Substitutions in a minibinder against an Nmd3 N-terminal domain-containing protein

The target was a bacterial Nmd3 N-terminal domain-containing protein, with this sequence: MTQPSRKRGVEEKGQRTARSTDVYMSKDGMEVSYCTKCGVINRQKRWIMDPLELAQLKEDPSVGKIVCPACLKMQDKVPGGFLTLSGSYLGKHETEILELIKNTEEKSRNKNPLGRIMEIKQEGDVLTLLTTLDKLAEKLGKEIYKAHSGELNHQWSHGENYVRVNWKRDL

The starting minibinder had this sequence: QKYDISNYSSVIDFITSLSKKLLDSPLGEEERKKFIKEEIKEKFIIDLSEKELDNLVDVLYNFYRNSSYFMFLLIKLKKQQ

Structure prediction before any mutation:
């Protein structure tokens, strides 16, 4: 006989506020809900985006209505990652790099629709992207490094739950 | 030719196609939604009530705004200065 599921239940509840599926689920088991802001569907703790299913779920009053963790992060401006792009190479290759960023985010959203770019800022010659998830910022930096070389590093925030990923390349 | 819009990639391709038509348009939100609704009816075989179809239009319109918002902002900033 394996260990009782009670120990795993405790571990699952340890992240309830940050991921919020526990906060908005009020019924037993097999709950379906969707985000009123972006439309991602939560089904059995999986987040998916299915526009056709969503259109039908909106007519079902038994379906839960929530605000997903990604939209909460966007609303509260609490990013999980910062990606900073700099260097003189960037200006000459900006279109290619932005296309790579767009494609990488799209592929990532197919696997986890909670991972998103929240904002793109330009301050002088520096572009800064804010992401909902730290892993997305890391993935973007890695893909840019793979395609365009340069220098890539990351640093953890002091006392915060986010990562800063820095990429730089000069001509 | 009609497309299956039940998956995410098809929705993104459809919205990307519409974004090019809508980007330089002076249309307001309601007119853009009407255009999207007409494109859906023309391009896709769907079995939805009118209410469900209106919901689908709203979903796809929000996808248009969310999926292109950051890139449109960046492109506009670069074109201005």
């Amino acid at each position: 006989m394996t260990q009782p599921s009670r120990k795993r239940g405790v571990e699952e509840k340890g992240q309830r506020t940050a991921r919020s599926t526990d906060v908005y689920m009020s019924k037993d088991g097999m709950e379906v809900s969707y985000c009123t802001k972006c439309g991602v569907i939560n089904r059995q703790k999986r987040w998916i985006m299915d526009p056709l299913e969503l259109a039908q779920l909106k007519e079902d009053p038994s379906v839960g209505k929530i605000v997903c963790p990604a939209c909460l992060k966007m609303q509260d401006k609490v990013p999980g990652g910062f990606l900073t792009l700099s260097g003189s190479y960037l200006g000459k290759h900006e279109t290619e790099i932005l296309e790579l960023i767009k494609n990488t985010e799209e592929k990532s959203r197919n696997k986890n629709p909670l991972g998103r770019i929240m904002e793109i800022k330009q301050e002088g010659d520096v572009l800064t992207l804010l992401t909902t998830l730290d892993k997305l910022a890391e993935k973007l930096g890695k893909e840019i490094y793979k395609a365009h070389s340069g220098e890539l590093n990351h640093q953890w925030s002091h006392g915060e739950n986010y990562v800063r990923v820095n990429w730089k390349r000069d001509l | 030719q009609k497309y299956d819009i039940s998956n995410y990639s098809s929705v993104i391709d459809f919205i990307t196609s519409l974004s090019k038509k809508l980007l330089d348009s002076p249309l307001g939100e309601e007119e853009r939604k009407k255009f999207i609704k007409e494109e859906i009816k023309e391009k896709f075989i769907i079995d939805l009530s009118e209410k469900e179809l209106d919901n689908l239009v709203d979903v796809l319109y929000n996808f248009y705004r969310n999926s292109s918002y950051f890139m449109f902002l960046l492109i506009k900033l670069k074109k201005q200065q």

Every structure and outcome here was computed from models of the interface, not measured.

The first trial was Asn55Ser/Phe70Ile, and with it, predicted affinity fell sharply. In the starting design, Asn55 on the binder's third helix hydrogen-bonded to target Glu59 and to the backbone of target Ala55, while Phe70 on the fourth helix rested against target Ile117. The variant could not be placed reliably on the target. Serine may have been too short to keep both bonds, but neither substitution was tested alone. The starting design remained the incumbent, the best so far.

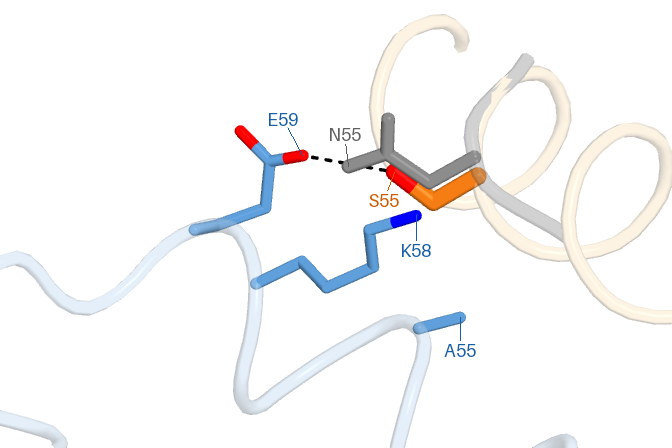
Asn55Ser is shown with the old side chain in gray, the new one in orange, and target Ala55, Lys58 and Glu59 in blue. Throughout, dashed lines are the polar contacts of just the one model drawn; the text goes by what most predictions agree on, which may be fewer bonds.

For Glu52Ser/Leu56Ile, the predicted change in binding was a large decrease. On the third helix, Glu52 had touched target Gln56, and Leu56 had sat against target Pro51 and Ala55. No dependable complex emerged, and the pair was dropped. Isoleucine branches closer to the backbone than leucine and may have fitted that patch poorly, although the serine could also have been responsible.

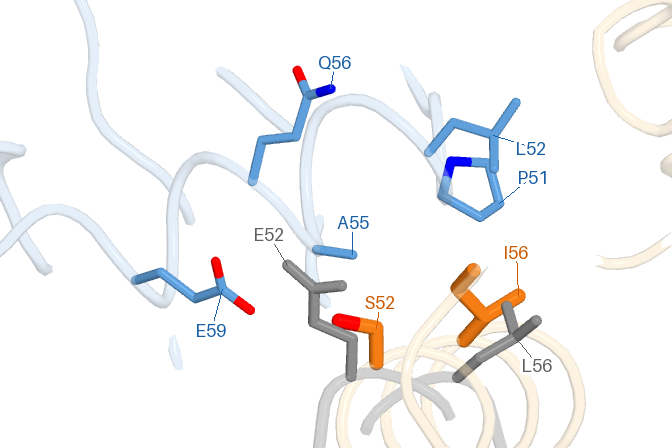
Glu52Ser/Leu56Ile appears with target Pro51, Leu52, Ala55, Gln56 and Glu59.

As a variant of the incumbent, Tyr8Gly/Leu56Ile was modelled as a much weaker binder. Tyr8, on the first helix, had leaned on target Met49 and Asn110. Glycine offers no side chain for that job and tends to loosen helices. The binding arrangement was again uncertain, and the variant was discarded. Leu56Ile had now featured in two large losses, making it suspect without isolating its effect.

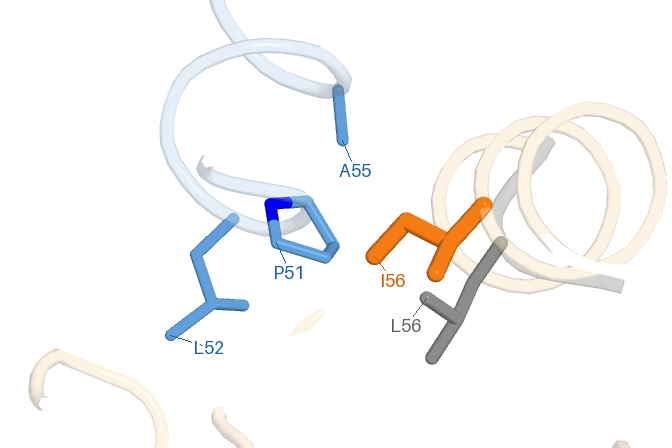
Leu56Ile is drawn beside target Pro51, Leu52 and Ala55.

Tyr8Leu/Leu48Tyr was flagged for a predicted loss of affinity and was set aside. It removed the ring at binder position 8 and added one in a loop, where Leu48 had met target Leu52 and Gln56. Either change of shape might have disturbed the fit, but there was no trustworthy structure to tell which.

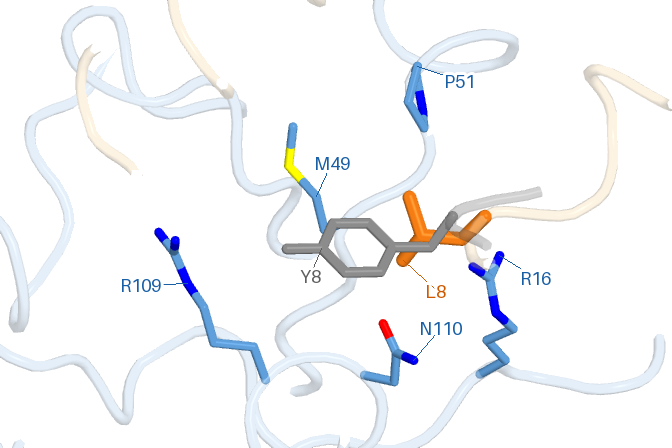
Tyr8Leu is shown with target Arg16, Met49, Pro51, Arg109 and Asn110.

With Tyr8Phe, affinity was expected to stay about where it was. Phenylalanine kept the contacts with target Met49 and Asn110, and binder Ile12 picked up one with target Glu106. The tyrosine hydroxyl therefore seemed dispensable in this arrangement, but removing it brought no clear advantage, so Tyr8 stayed.

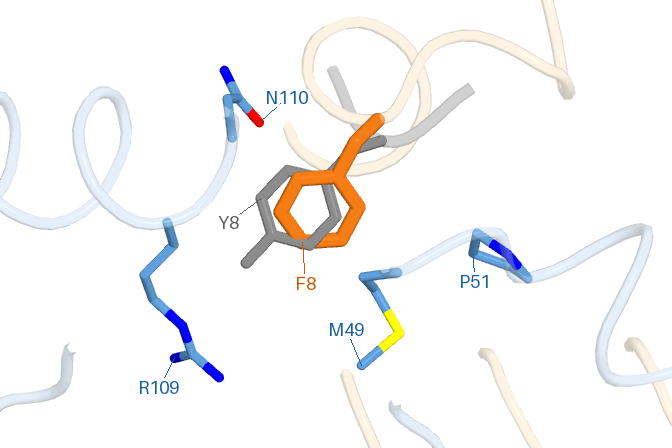
Tyr8Phe appears among target Met49, Pro51, Arg109 and Asn110.

For Asn66Val, the computed change in binding was a decrease. Asn66, on the third helix, had no consistent partner on the target, and the variant's placement was uncertain, so contacts did not explain the loss. The asparagine was retained.

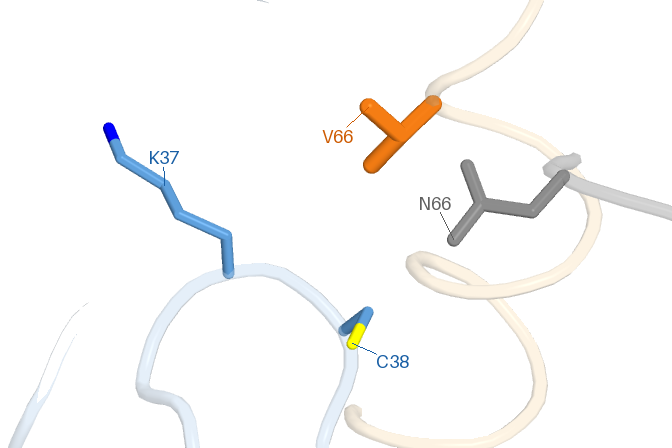
Asn66Val is laid onto the earlier design's pose, with target Lys37 and Cys38 drawn.

Set against the incumbent, Val59Ile was predicted to be a stronger binder. Valine on the third helix had touched target Pro51 and Leu54. Isoleucine kept both and also reached target Ala55. Its extra carbon plausibly filled this nonpolar patch more completely, and as the only substitution it could take the credit. This design became the incumbent.

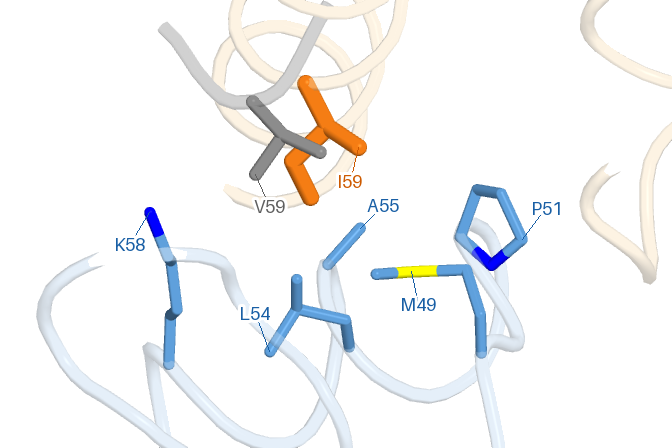
Val59Ile is shown with target Met49, Pro51, Leu54, Ala55 and Lys58.

The prediction for Glu52Trp/Lys78Asn signalled a large loss of affinity. In the incumbent, binder Glu52 lay against target Gln56 and Glu59, and Lys78 on the fourth helix hydrogen-bonded to target Thr95. The variant found no convincing way to sit on the target and was dropped. Tryptophan may have crowded the target helix, or the shorter asparagine may have lost the hydrogen bond.

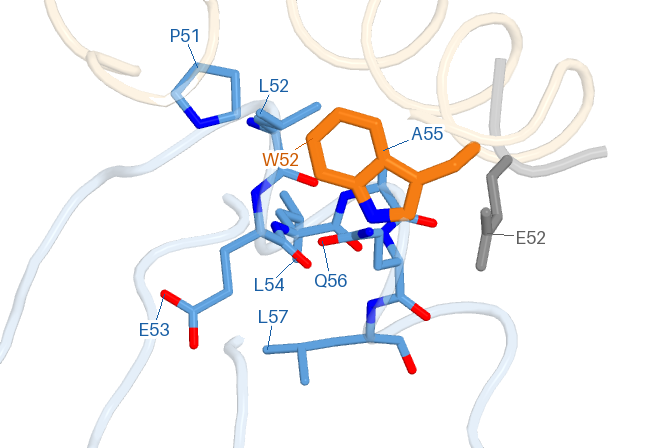
Glu52Trp is laid onto the earlier design's pose, beside target residues Pro51 through Leu57.

With Asn7Tyr, affinity was predicted to decrease. Neither side chain at this first-helix position made lasting contact with the target. The binder shifted and its Tyr8 met target Leu52, but that gave no obvious reason for the loss. Asn7 was kept.

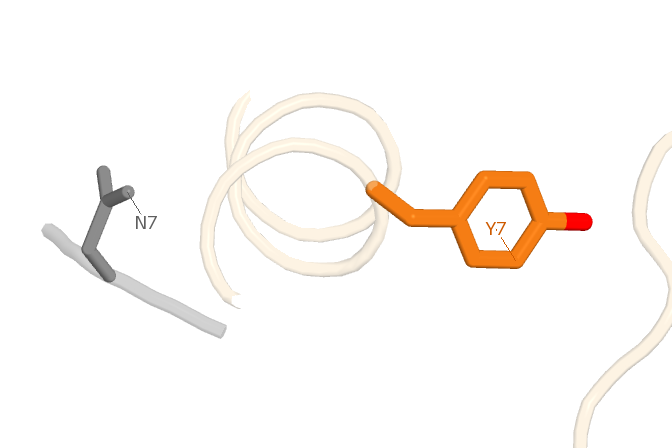
Asn7Tyr is shown with the old binder laid onto the new pose and no target residue near enough to draw.

For Lys2Arg, the predicted change in binding was essentially none. The swap preserved a positive charge in a binder loop that did not engage the target before or after. Although the binder moved in the model, the incumbent stood.

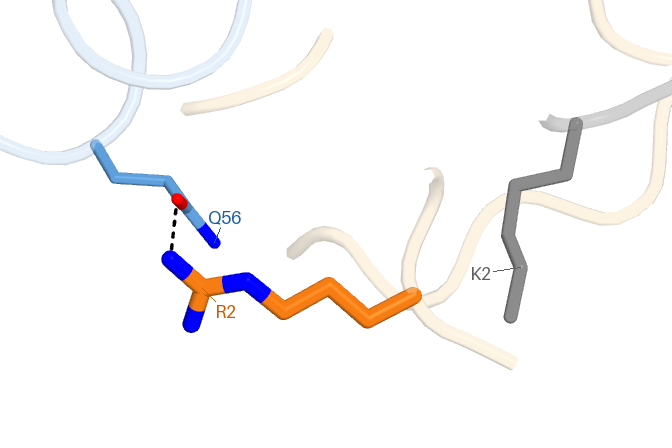
Lys2Arg is shown with target Gln56, the old binder laid onto the new pose.

As a variant of the incumbent, Phe70Tyr/Lys78Arg was modelled as about equally effective and was not adopted. Binder Phe70 had been lying against target Lys102, Ile117 and Ile120, and binder Lys78 bonding to target Thr95. Neither replacement held a regular contact. Meanwhile the binder shifted, and its Tyr8 gained a hydrogen bond to target Asp50 and a contact with target Leu52, perhaps offsetting those losses.

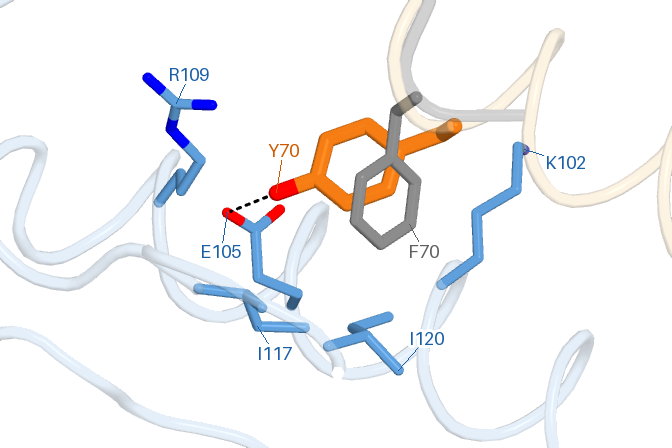
Phe70Tyr appears with target Lys102, Glu105, Arg109, Ile117 and Ile120.

Phe70Glu was flagged for a predicted gain in affinity. The ring's contacts with target Lys102, Ile117 and Ile120 disappeared, and glutamate made no persistent ones in their place, so direct contacts did not account for the gain. A longer-range attraction to the positive charge of target Lys102 was one possibility. Glu70 joined Ile59 in the incumbent.

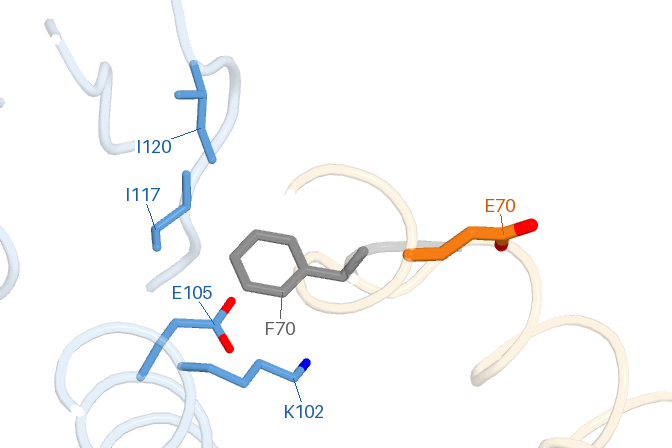
Phe70Glu is drawn with target Lys102, Glu105, Ile117 and Ile120.

With Tyr69Ile/Leu77Tyr, predicted affinity rose. Neither original residue on the fourth helix had consistently touched the target. Now the binder repositioned, and Ile69 nestled among target Ile101, Lys102, Ile117 and Ile120, while Tyr77 only grazed target Glu99. Binder Ser68 also gained hydrogen bonds to the backbone of target Ile117 and Met118. Seating an aliphatic side chain among the target's isoleucines looked the likelier cause, though the substitutions were not separated. Both were carried forward.

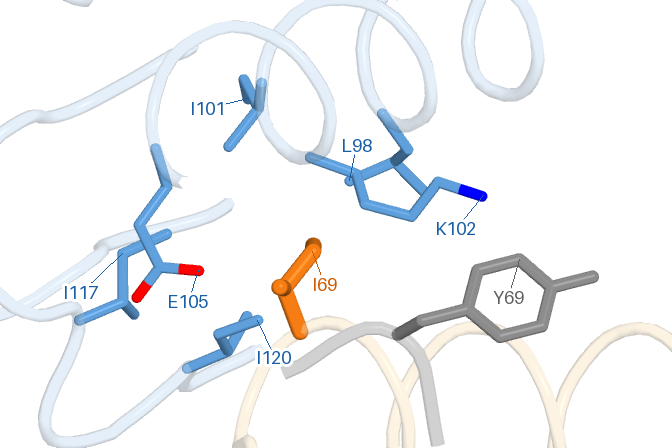
Tyr69Ile is shown with target Leu98, Ile101, Lys102, Glu105, Ile117 and Ile120.

For Ser67Asn/Leu73Ile, the computed change in binding was an increase. Ser67, in the loop before the fourth helix, had merely brushed target Glu105, whereas the longer asparagine hydrogen-bonded to it. Ile73 kept leucine's contacts with target Leu98 and Lys102, and binder Phe63 gained one with target Arg109. The new bond may have helped, as may a subtly different fit at position 73. The pair entered the incumbent.

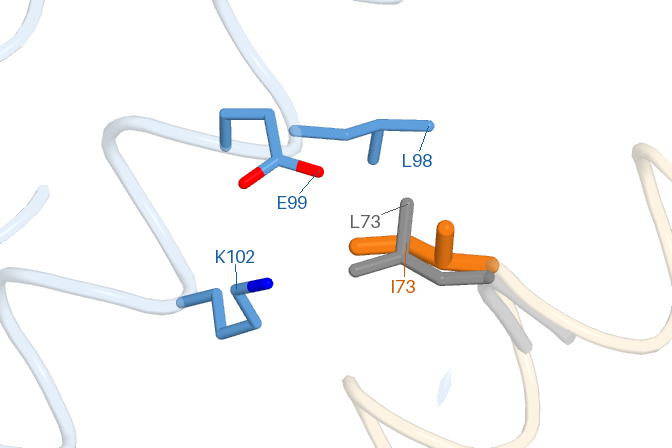
Leu73Ile appears beside target Leu98, Glu99 and Lys102.

Compared with that incumbent, Glu52Val/Ser68Pro was predicted to bind more strongly. Val52 kept the contact with target Gln56 and added target Ala55, while binder Leu56 gained target Leu52. Pro68 gave up serine's hydrogen bonds but lay against target Ile117 and Met118. Proline often suits the start of a helix and may have steadied the fourth, while valine removed a negative charge near target Glu59. Either could have contributed, and both were kept.

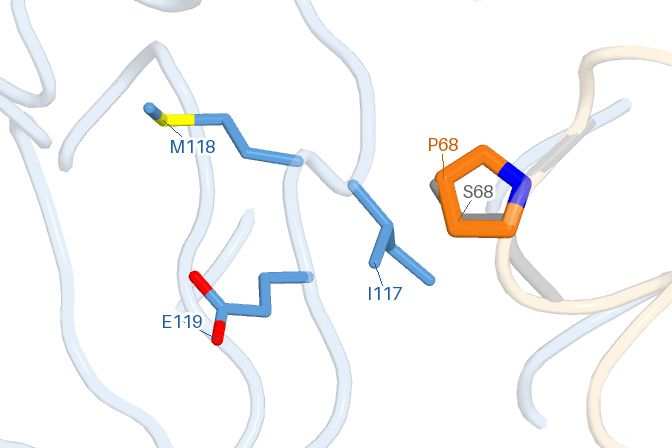
Ser68Pro is drawn with target Ile117, Met118 and Glu119.

That design was the best overall, with a confidently modelled interface and far better predicted binding than the start. It carried Glu52Val/Val59Ile/Ser67Asn/Ser68Pro/Tyr69Ile/Phe70Glu/Leu73Ile/Leu77Tyr, giving this sequence: QKYDISNYSSVIDFITSLSKKLLDSPLGEEERKKFIKEEIKEKFIIDLSEKVLDNLVDILYNFYRNNPIEMFILIKYKKQQ

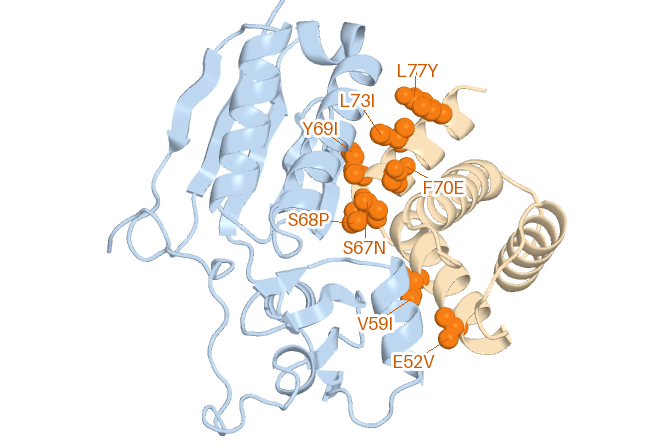
The final complex is shown with the target in pale blue, the binder in pale orange, and side chains that differ from the start as orange spheres.

So what did this target want from a binder? The predictions favored close nonpolar packing on two patches, edged with polar bonds. On the patch around target Pro51, Leu52, Leu54 and Ala55, they favored aliphatic side chains from the binder's third helix: Val52, Leu56, Leu60 and, on the most direct evidence, Ile59. Binder Tyr8 and Leu48 flanked target Leu52, and the amide of binder Asn55 bonded to target Glu59 and the Ala55 backbone.

On the patch around target Leu98, Ile101, Ile117 and Ile120, the favored design presented hydrophobic Pro68, Ile69, Phe72 and Ile73. At its rim, binder Asn67 bonded to target Glu105, and binder Lys76 formed a salt bridge with target Glu94. Glutamate was preferred to phenylalanine at binder position 70, and it ended up against target Lys102.

The predictions disfavored Asn7Tyr and Asn66Val, even though neither asparagine held a steady contact. They also went against variants that shortened binder Asn55, put isoleucine at position 56 or tryptophan at 52, or took the ring from position 8, though each of those warnings came only from paired substitutions.